Engineer: A phenylalanine sits on a helix at this site on our target, a nucleotidyltransferase from Eubacteriales. The binder is an 84-residue minibinder.

The target sequence is: MIYTVDEIRAIMSPIAAIHGVKRVSLFGSYARGEATEDSDVDLLIDRGAIRTAFQMGDLYEELSDALAKELDLVTTKGVGRQFRENIMRDEVLLWDSMDGSDRPTSPSAV

The starting binder is: GLRVEFDKDKKELRFISDSGKTITFTKEDLDLLAEVDPEGEPDEKNPELREAHLKLKEALSIFPSPKDRRIIFLNLGYYHRALQ

Predicted complex (target, then binder):
């Protein structure tokens, strides 16, 4: 099976919210519209409240179980500038905690 | 790639590269990692915490791929819980 971007967003958003993740973007083949049935889901995250290796492991486990796909998860601080620049044009924003915490509108206002 | 071994006699978790580089986490290292941010600066005031932190950073440096990092984080958590 091949997810749509909206399906990935719907699955991962509540998990990101519970773990206190600040921001999640999709990159790689899913972001480029080139995914196949064997494609990994490639996520770039800004960790937010996640601080420890154990908290990272919990996030990995919960996202992997929910997506039922191989998950490649990288952090904005954990990648080099060259990698970040290489994915910037194709990156698709999935979730941003600022939309749920700082803005006057709620997700249901759509 | 990455091999994971747990030494039951020593209660030590090892991550081993194809070249034979090995990073070993003792039970004490695993307990200390509860206070370590892998992406933060090592603590200058607590040498045991700093040593556990630097060991984790070394492991993540040797195994930089997202899949290897996933294996490292999952096994650190699993064996920390198993040793409680």
């Amino acid at each position: 099976m091949i997810y749509t971007v909206d399906e990935i967003r719907a699955i991962m958003s509540p998990i990101a919210a519970i773990h206190g993740v600040k921001r999640v973007s999709l990159f790689g083949s899913y972001a480029r519209g080139e995914a196949t049935e064997d494609s990994d889901v490639d996520l770039l995250i800004d960790r937010g409240a996640i601080r420890t290796a154990f908290q990272m492991g919990d996030l990995y486990e919960e996202l992997s179980d929910a997506l039922a796909k191989e998950l490649d998860l990288v952090t904005t601080k954990g990648v080099g500038r060259q990698f970040r620049e290489n994915i910037m044009r194709d990156e698709v924003l999935l979730w941003d905690s600022m939309d749920g915490s700082d803005r006057p509108t709620s997700p249901s206002a759509v | 790639g990455l091999r994971v071994e747990f030494d039951k006699d020593k209660k030590e978790l090892r991550f081993i590269s194809d070249s034979g580089k090995t990073i070993t986490f003792t039970k004490e290292d695993l307990d200390l990692l509860a206070e370590v941010d892998p992406e933060g600066e090592p603590d200058e005031k607590n040498p045991e915490l700093r040593e556990a932190h630097l060991k984790l950073k070394e492991a993540l440096s040797i195994f930089p791929s997202p899949k290897d990092r996933r294996i490292i984080f999952l096994n650190l958590g699993y064996y920390h819980r198993a040793l409680q």

How do they meet?

Analyst: Every structure and binding effect here is computed, with nothing measured. That phenylalanine is target Phe54, and the binder's Leu33, Ala34 and His80 gather around it. A binder loop, Asp37 to Glu39, lies beside target Arg47, while the binder's third helix runs past target Tyr60. Each step starts from the best design so far, and its mutations carry forward only if it improves on that design.

Engineer: Is K67R harmful or helpful to the complex?

Analyst: Neither; it is predicted to be roughly neutral, so Lys67 stays. The lysine, on the third helix, forms a salt bridge with target Asp40, whereas arginine pairs with target Glu70. Binder Arg81 also gains a bridge to target Glu61, and binder Leu74 leaves target Gly57. These exchanges seem to balance.

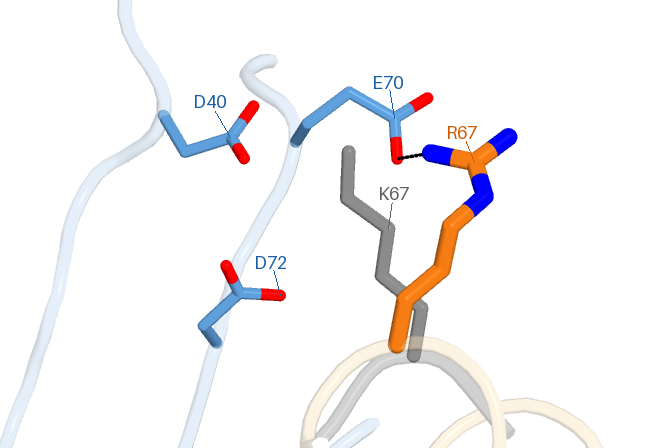
K67R is shown with the old side chain in gray, the new in orange, and target Asp40, Glu70 and Asp72 in blue. Here and below, any dashes link polar atoms that lie close in one sampled model; the text goes by what most predictions agree on, which may be fewer bonds.

Engineer: Do P38D, F73Y and H80F together cost us any predicted binding?

Analyst: Yes, a great deal is lost in the prediction. Binder Pro38 normally rests on target Thr52 and Ala53, Phe73 on target Ala53, Met56 and Tyr60, and His80 on target Phe54. The variant cannot be placed reliably. Added polarity at nonpolar contacts may be responsible, but no single mutation can be blamed.

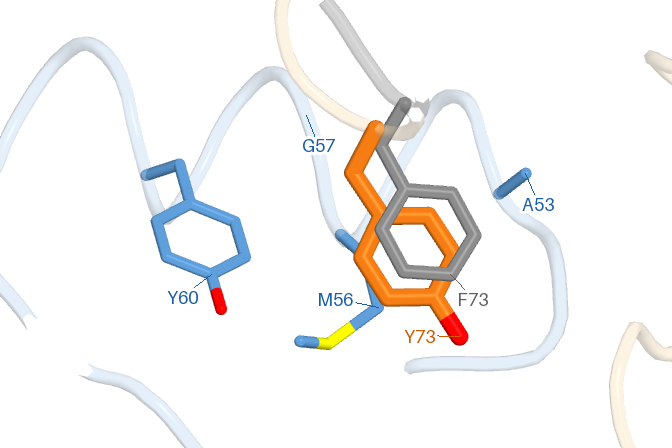
F73Y is shown beside target Ala53, Met56, Gly57 and Tyr60.

Engineer: Suppose P66K were present. Would we expect a poorer binder?

Analyst: Yes, a poorer one is predicted. Pro66, early in the third helix, lies against target Asp72 and Val74. Lysine makes a salt bridge with Asp72 but gives up Val74. Even with binder Arg81 bridging to target Glu61, charge pairing apparently cannot replace proline's compact fit.

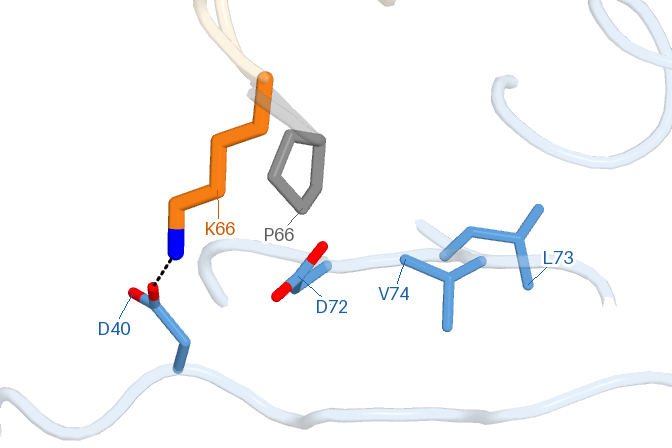
P66K is shown with target Asp40, Asp72, Leu73 and Val74.

Engineer: Would the modelled binder bind better or worse after A34D?

Analyst: Neither; predicted binding is similar, and Ala34 stays. Both side chains touch target Phe54 from the first helix, which suggests that this contact can accommodate a small charged group.

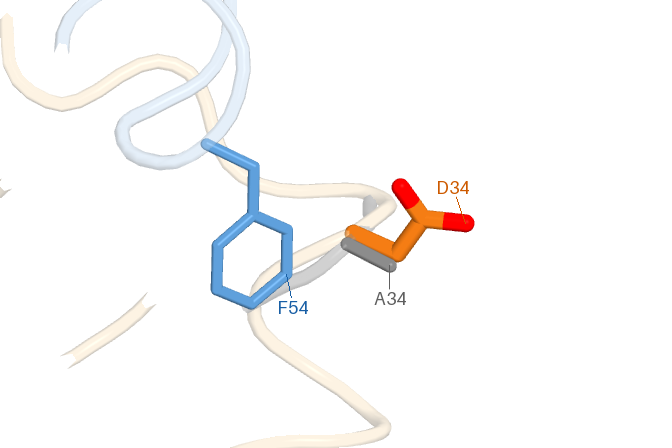
A34D is shown next to target Phe54.

Engineer: Consider L76R. Does it raise, lower or preserve predicted binding?

Analyst: It lowers predicted binding sharply. Leu76, on the third helix, only grazes target Ala53 and Phe54, and with arginine no dependable arrangement of the complex emerges. A long, charged side chain may disturb this nonpolar patch or the binder's own packing.

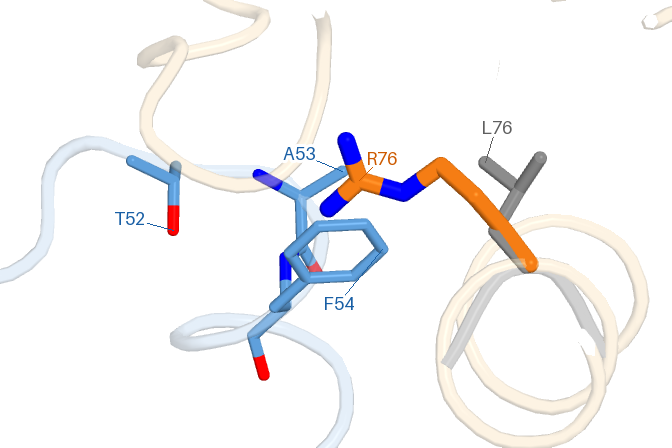
L76R is laid onto the earlier design's pose, near target Thr52, Ala53 and Phe54.

Engineer: Are L33A, R69A and L74M together harmful or helpful?

Analyst: Very harmful, by the prediction. Shortening binder Leu33 removes its contact with target Phe54, leaving a faint touch on target Ala53. Binder position 69 is marginal before and after. Met74 lies against target Tyr60 and Glu61, where leucine meets Gly57 and Glu61. New hydrogen bonds reach the backbone of target Ala53 and Leu71, but binder Pro66 loses target Asp72. Uncovering Phe54 is a plausible cause, though the mutations are not separated.

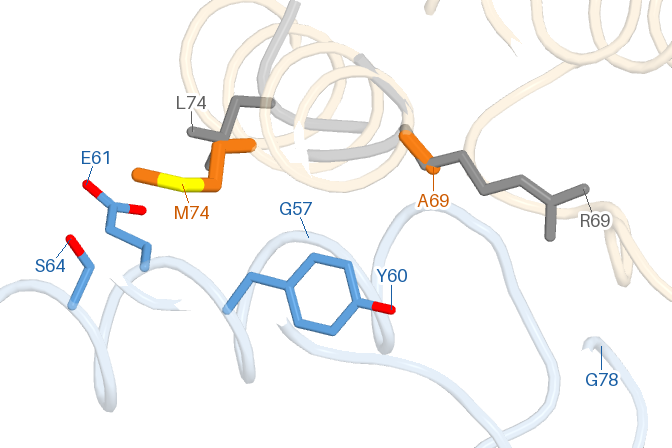
L74M and R69A are shown with target Gly57, Tyr60, Glu61, Ser64 and Gly78.

Engineer: Does L33I cost us anything?

Analyst: Yes, predicted binding is lost. Both isomers contact target Phe54 from the first helix, so the contacts don't explain it. Isoleucine branches closer to the backbone and may fit that helix less comfortably.

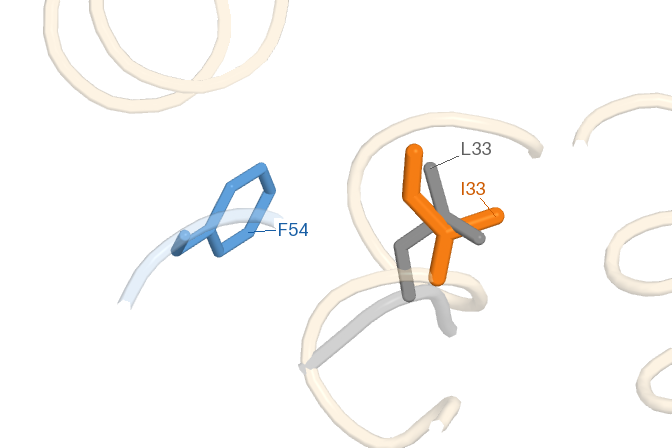
L33I is shown beside target Phe54.

Engineer: Suppose we have L74K. Is the modelled binder poorer?

Analyst: Yes, it is expected to be poorer. Leu74, on the third helix, sits against target Gly57 and Glu61, while lysine only brushes Gly57 and Tyr60 and makes no bridge to Glu61. Binder Arg70 gains a hydrogen bond to the backbone of target Leu71, and binder Arg81 pairs with Glu61, but these seem not to repay the lost packing.

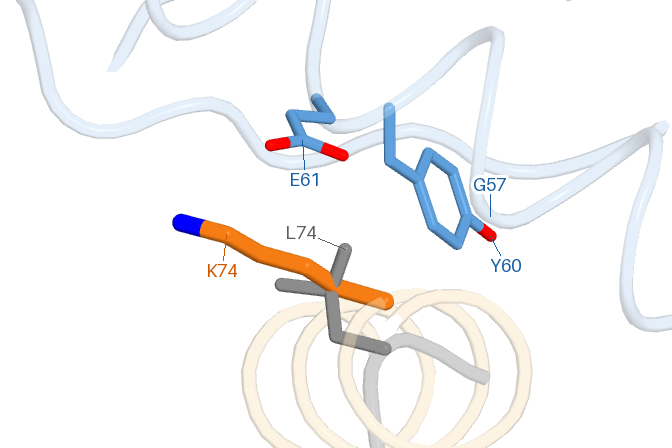
L74K is shown with target Gly57, Tyr60 and Glu61.

Engineer: Would predicted binding be better or worse after G77N?

Analyst: Better, as computed, and this becomes the best design so far. Binder Gly77 hardly reaches target Phe54. Asparagine settles against target Phe54 and Gly57 and hydrogen-bonds to target Asp58. Binder Val36 and Arg70 gain hydrogen bonds to the backbone of target Ala53 and Leu71 respectively, and binder Arg81 bridges to target Glu61, although binder Leu74 leaves Gly57. A side chain here probably fills a gap, and replacing flexible glycine may steady the third helix.

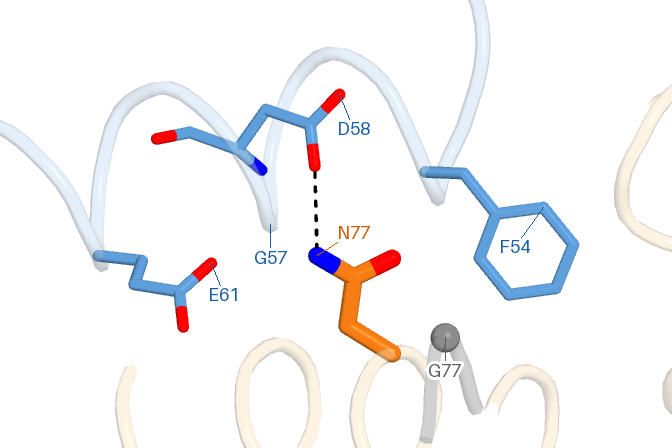
G77N is shown with target Phe54, Gly57, Asp58 and Glu61.

Engineer: Is L74E harmful or helpful to the complex?

Analyst: Harmful, in the prediction. Binder Leu74 now contacts target Tyr60 and Glu61, and glutamate keeps only Tyr60. Its negative charge is probably unwelcome beside Glu61.

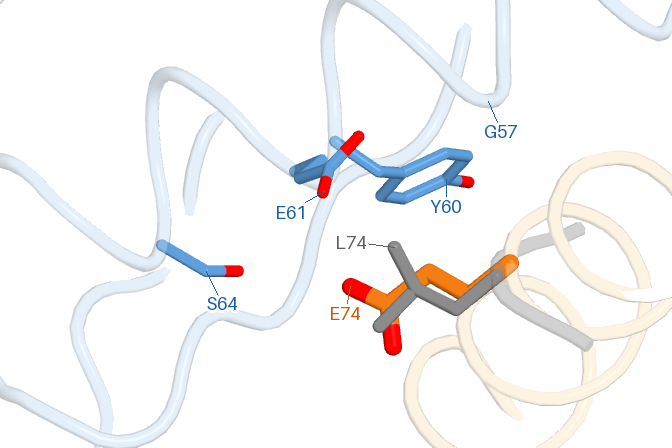
L74E is shown with target Gly57, Tyr60, Glu61 and Ser64.

Engineer: Does R69K cost any predicted binding?

Analyst: No, it gains predicted binding, so R69K joins G77N in the best design so far. From the third helix, arginine and lysine alike only skim target Tyr60 and Gly78. The contacts offer no explanation for the gain.

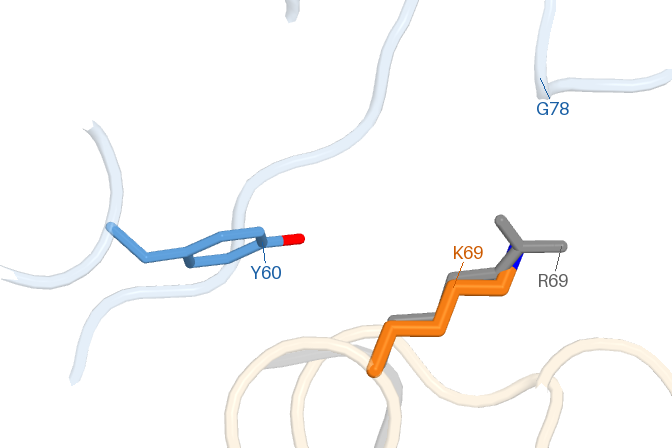
R69K is shown near target Tyr60 and Gly78.

Engineer: Suppose L30F were present. Would we expect a poorer binder?

Analyst: Yes, a poorer one is predicted. Leu30, on the first helix, scarcely meets target Phe54. Phenylalanine makes fuller contact, but binder Asn77 loses its own contact with that ring, and binder Val36 loses its backbone hydrogen bond to target Ala53. In this setting, the extra bulk may displace its neighbours.

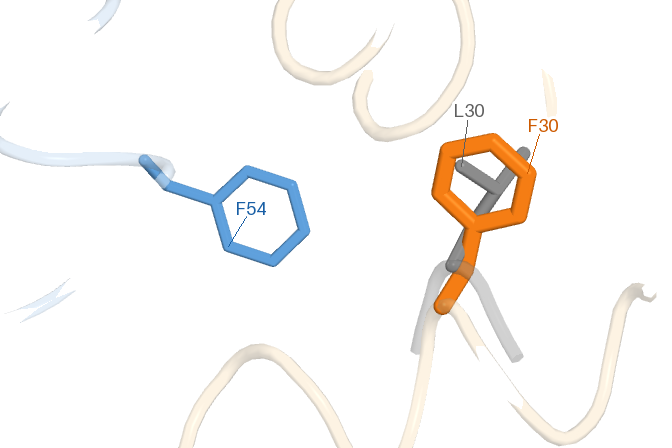
L30F is shown beside target Phe54.

Engineer: Would the modelled binder bind better or worse after I71E?

Analyst: Worse, according to the prediction. Neither residue holds a consistent contact with the target, so the interface doesn't explain it. A charge in place of isoleucine could unsettle the third helix within the binder.

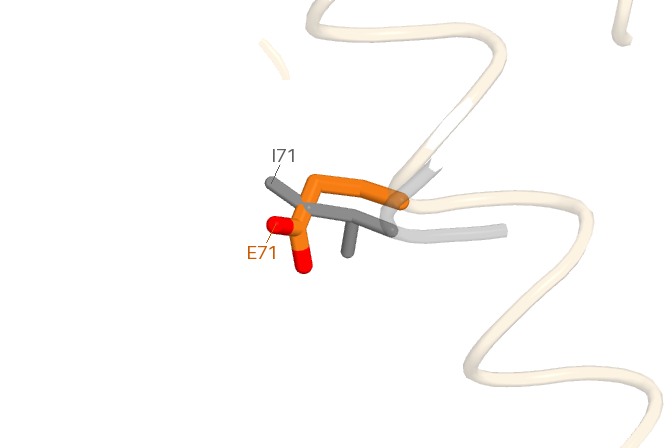
I71E is shown with no target residue close enough to draw.

Engineer: Consider L74E with Lys69 now in the binder. Does it raise, lower or preserve predicted binding?

Analyst: It lowers predicted binding, this time by a lot. Glutamate again retains target Tyr60 and loses target Glu61, consistent with repulsion between like charges. The contacts don't show why the penalty is larger.

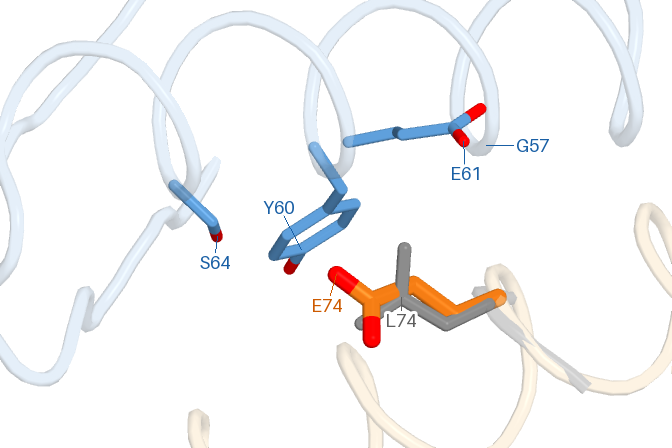
L74E is shown beside target Gly57, Tyr60, Glu61 and Ser64.

Engineer: Are P38F, D68N and N77A together harmful or helpful?

Analyst: Helpful, as modelled, and all three enter the best design so far. In the binder loop, Pro38 reaches only target Thr52 and Ala53. Phenylalanine adds target Arg47, Arg51 and Met56, plus a backbone hydrogen bond with Arg51. Binder Ala77 still touches target Phe54 and Gly57 but cannot make asparagine's bond to target Asp58. Binder position 68 has no lasting target contact either way.

Elsewhere, binder Leu30 and Leu76 close in on Phe54, and binder Glu39 bonds to the backbone of target Gly78, while binder Val36 loses its bond to Ala53. The ring's wider reach looks useful, but this step alone cannot assign credit.

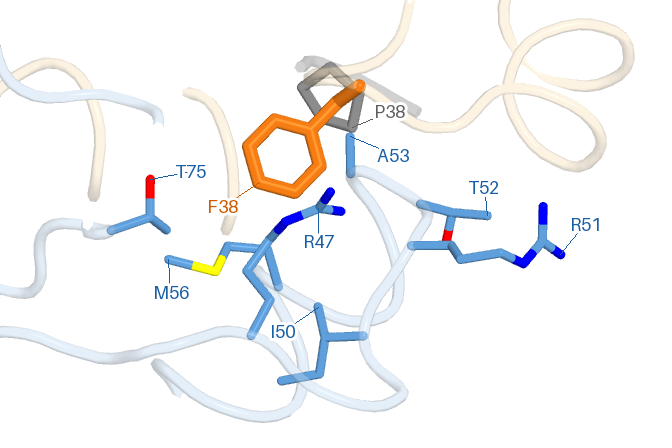
P38F is shown with target residues including Arg47, Arg51, Thr52, Ala53 and Met56.

Engineer: Do F38P, I62T and L74E together cost us anything?

Analyst: Yes, much predicted binding is lost. Binder Pro38 retreats to target Thr52 and Ala53. Position 62, on the binder's second helix, makes no regular target contact with either residue. Binder Glu74 keeps target Tyr60 and Glu61 this time and even hydrogen-bonds to target Ser64. Binder Leu30 and Glu39 lose their links to target Phe54 and Gly78 respectively. The smaller loop contact and the added charge may both matter, and I62T cannot be excluded.

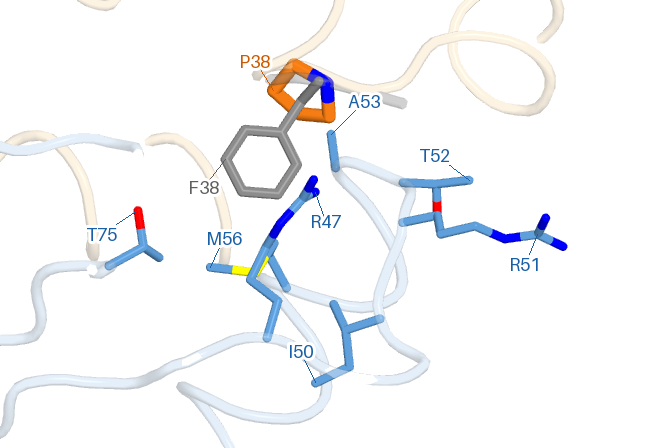
F38P is shown with target residues including Arg47, Arg51, Thr52, Ala53 and Met56.

Engineer: Suppose L30F joins the binder's Phe38 and Ala77. Would we expect a poorer binder?

Analyst: No, it is predicted to be about as good as before, so Leu30 stays. Leucine now rests on target Phe54 already, and phenylalanine does the same without costing other contacts. Its earlier penalty seems to depend on the surrounding residues.

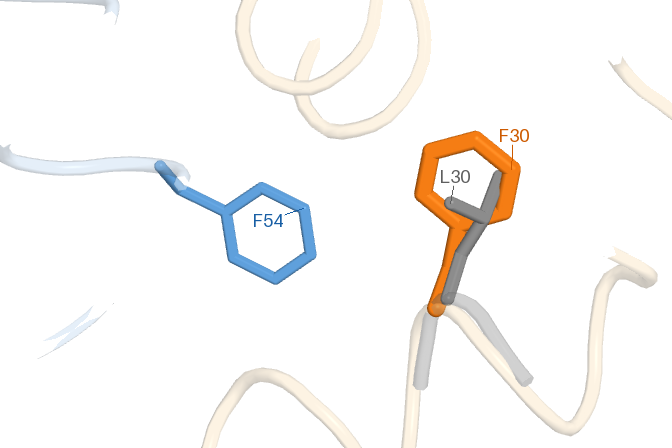
L30F is shown next to target Phe54.

Engineer: Would predicted binding be better or worse after F38P alone?

Analyst: Worse, as computed, so Phe38 stays. Proline gives up target Arg47, Arg51 and Met56, along with the backbone hydrogen bond to Arg51, and binder Leu30 slips off target Phe54. This isolates a contribution from Phe38. It probably comes from the broad ring, and perhaps from the backbone NH that proline lacks.

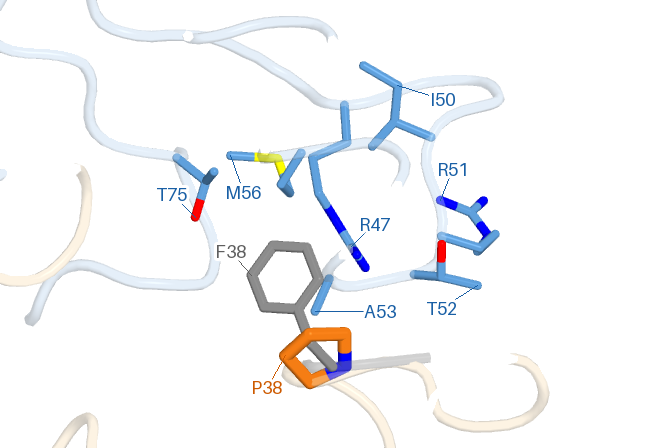
F38P is shown near target Arg47, Arg51, Thr52, Ala53 and Met56.

Engineer: Which design comes out best overall?

Analyst: The one carrying P38F, D68N, R69K and G77A relative to the start. It is predicted to be far better than the starting binder, and its interface is modelled with confidence.

Its sequence is: GLRVEFDKDKKELRFISDSGKTITFTKEDLDLLAEVDFEGEPDEKNPELREAHLKLKEALSIFPSPKNKRIIFLNLAYYHRALQ

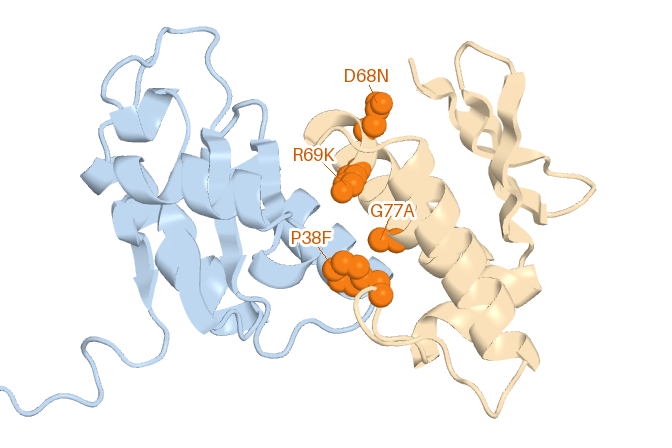
The whole final complex is shown with the target in pale blue, the binder in pale orange, and side chains that differ from the start as orange spheres.

Engineer: What does this target want from a binder?

Analyst: The predictions favor a mostly nonpolar cradle for target Phe54, built from binder Leu30, Leu33, Ala34, Leu76, Ala77 and His80. They prefer leucine to isoleucine at 33 and a small side chain to glycine at 77, while 34 tolerates aspartate.

In the binder loop, they favor aromatic Phe38 spanning target Arg47, Arg51 and Met56, flanked by acidic Asp37 and Glu39, which pair with Arg47. Along the third helix, binder Pro66 fits against target Asp72 and Val74, and the binder's hydrophobic Phe73 and Leu74 cover target Tyr60. Binder Arg70 pairs with target Glu70, and binder Arg81 with target Asp58 and Glu61, though none of these acidic or basic binder residues is tested by mutation. Lysine is preferred to arginine at binder position 69 for reasons that remain unclear.

In the binder, the predictions argue against either charge at 74, arginine at 76, glutamate at 71 and lysine at 66, and phenylalanine at 30 is neutral at best. They favor preserving close nonpolar packing over trading it for another salt bridge.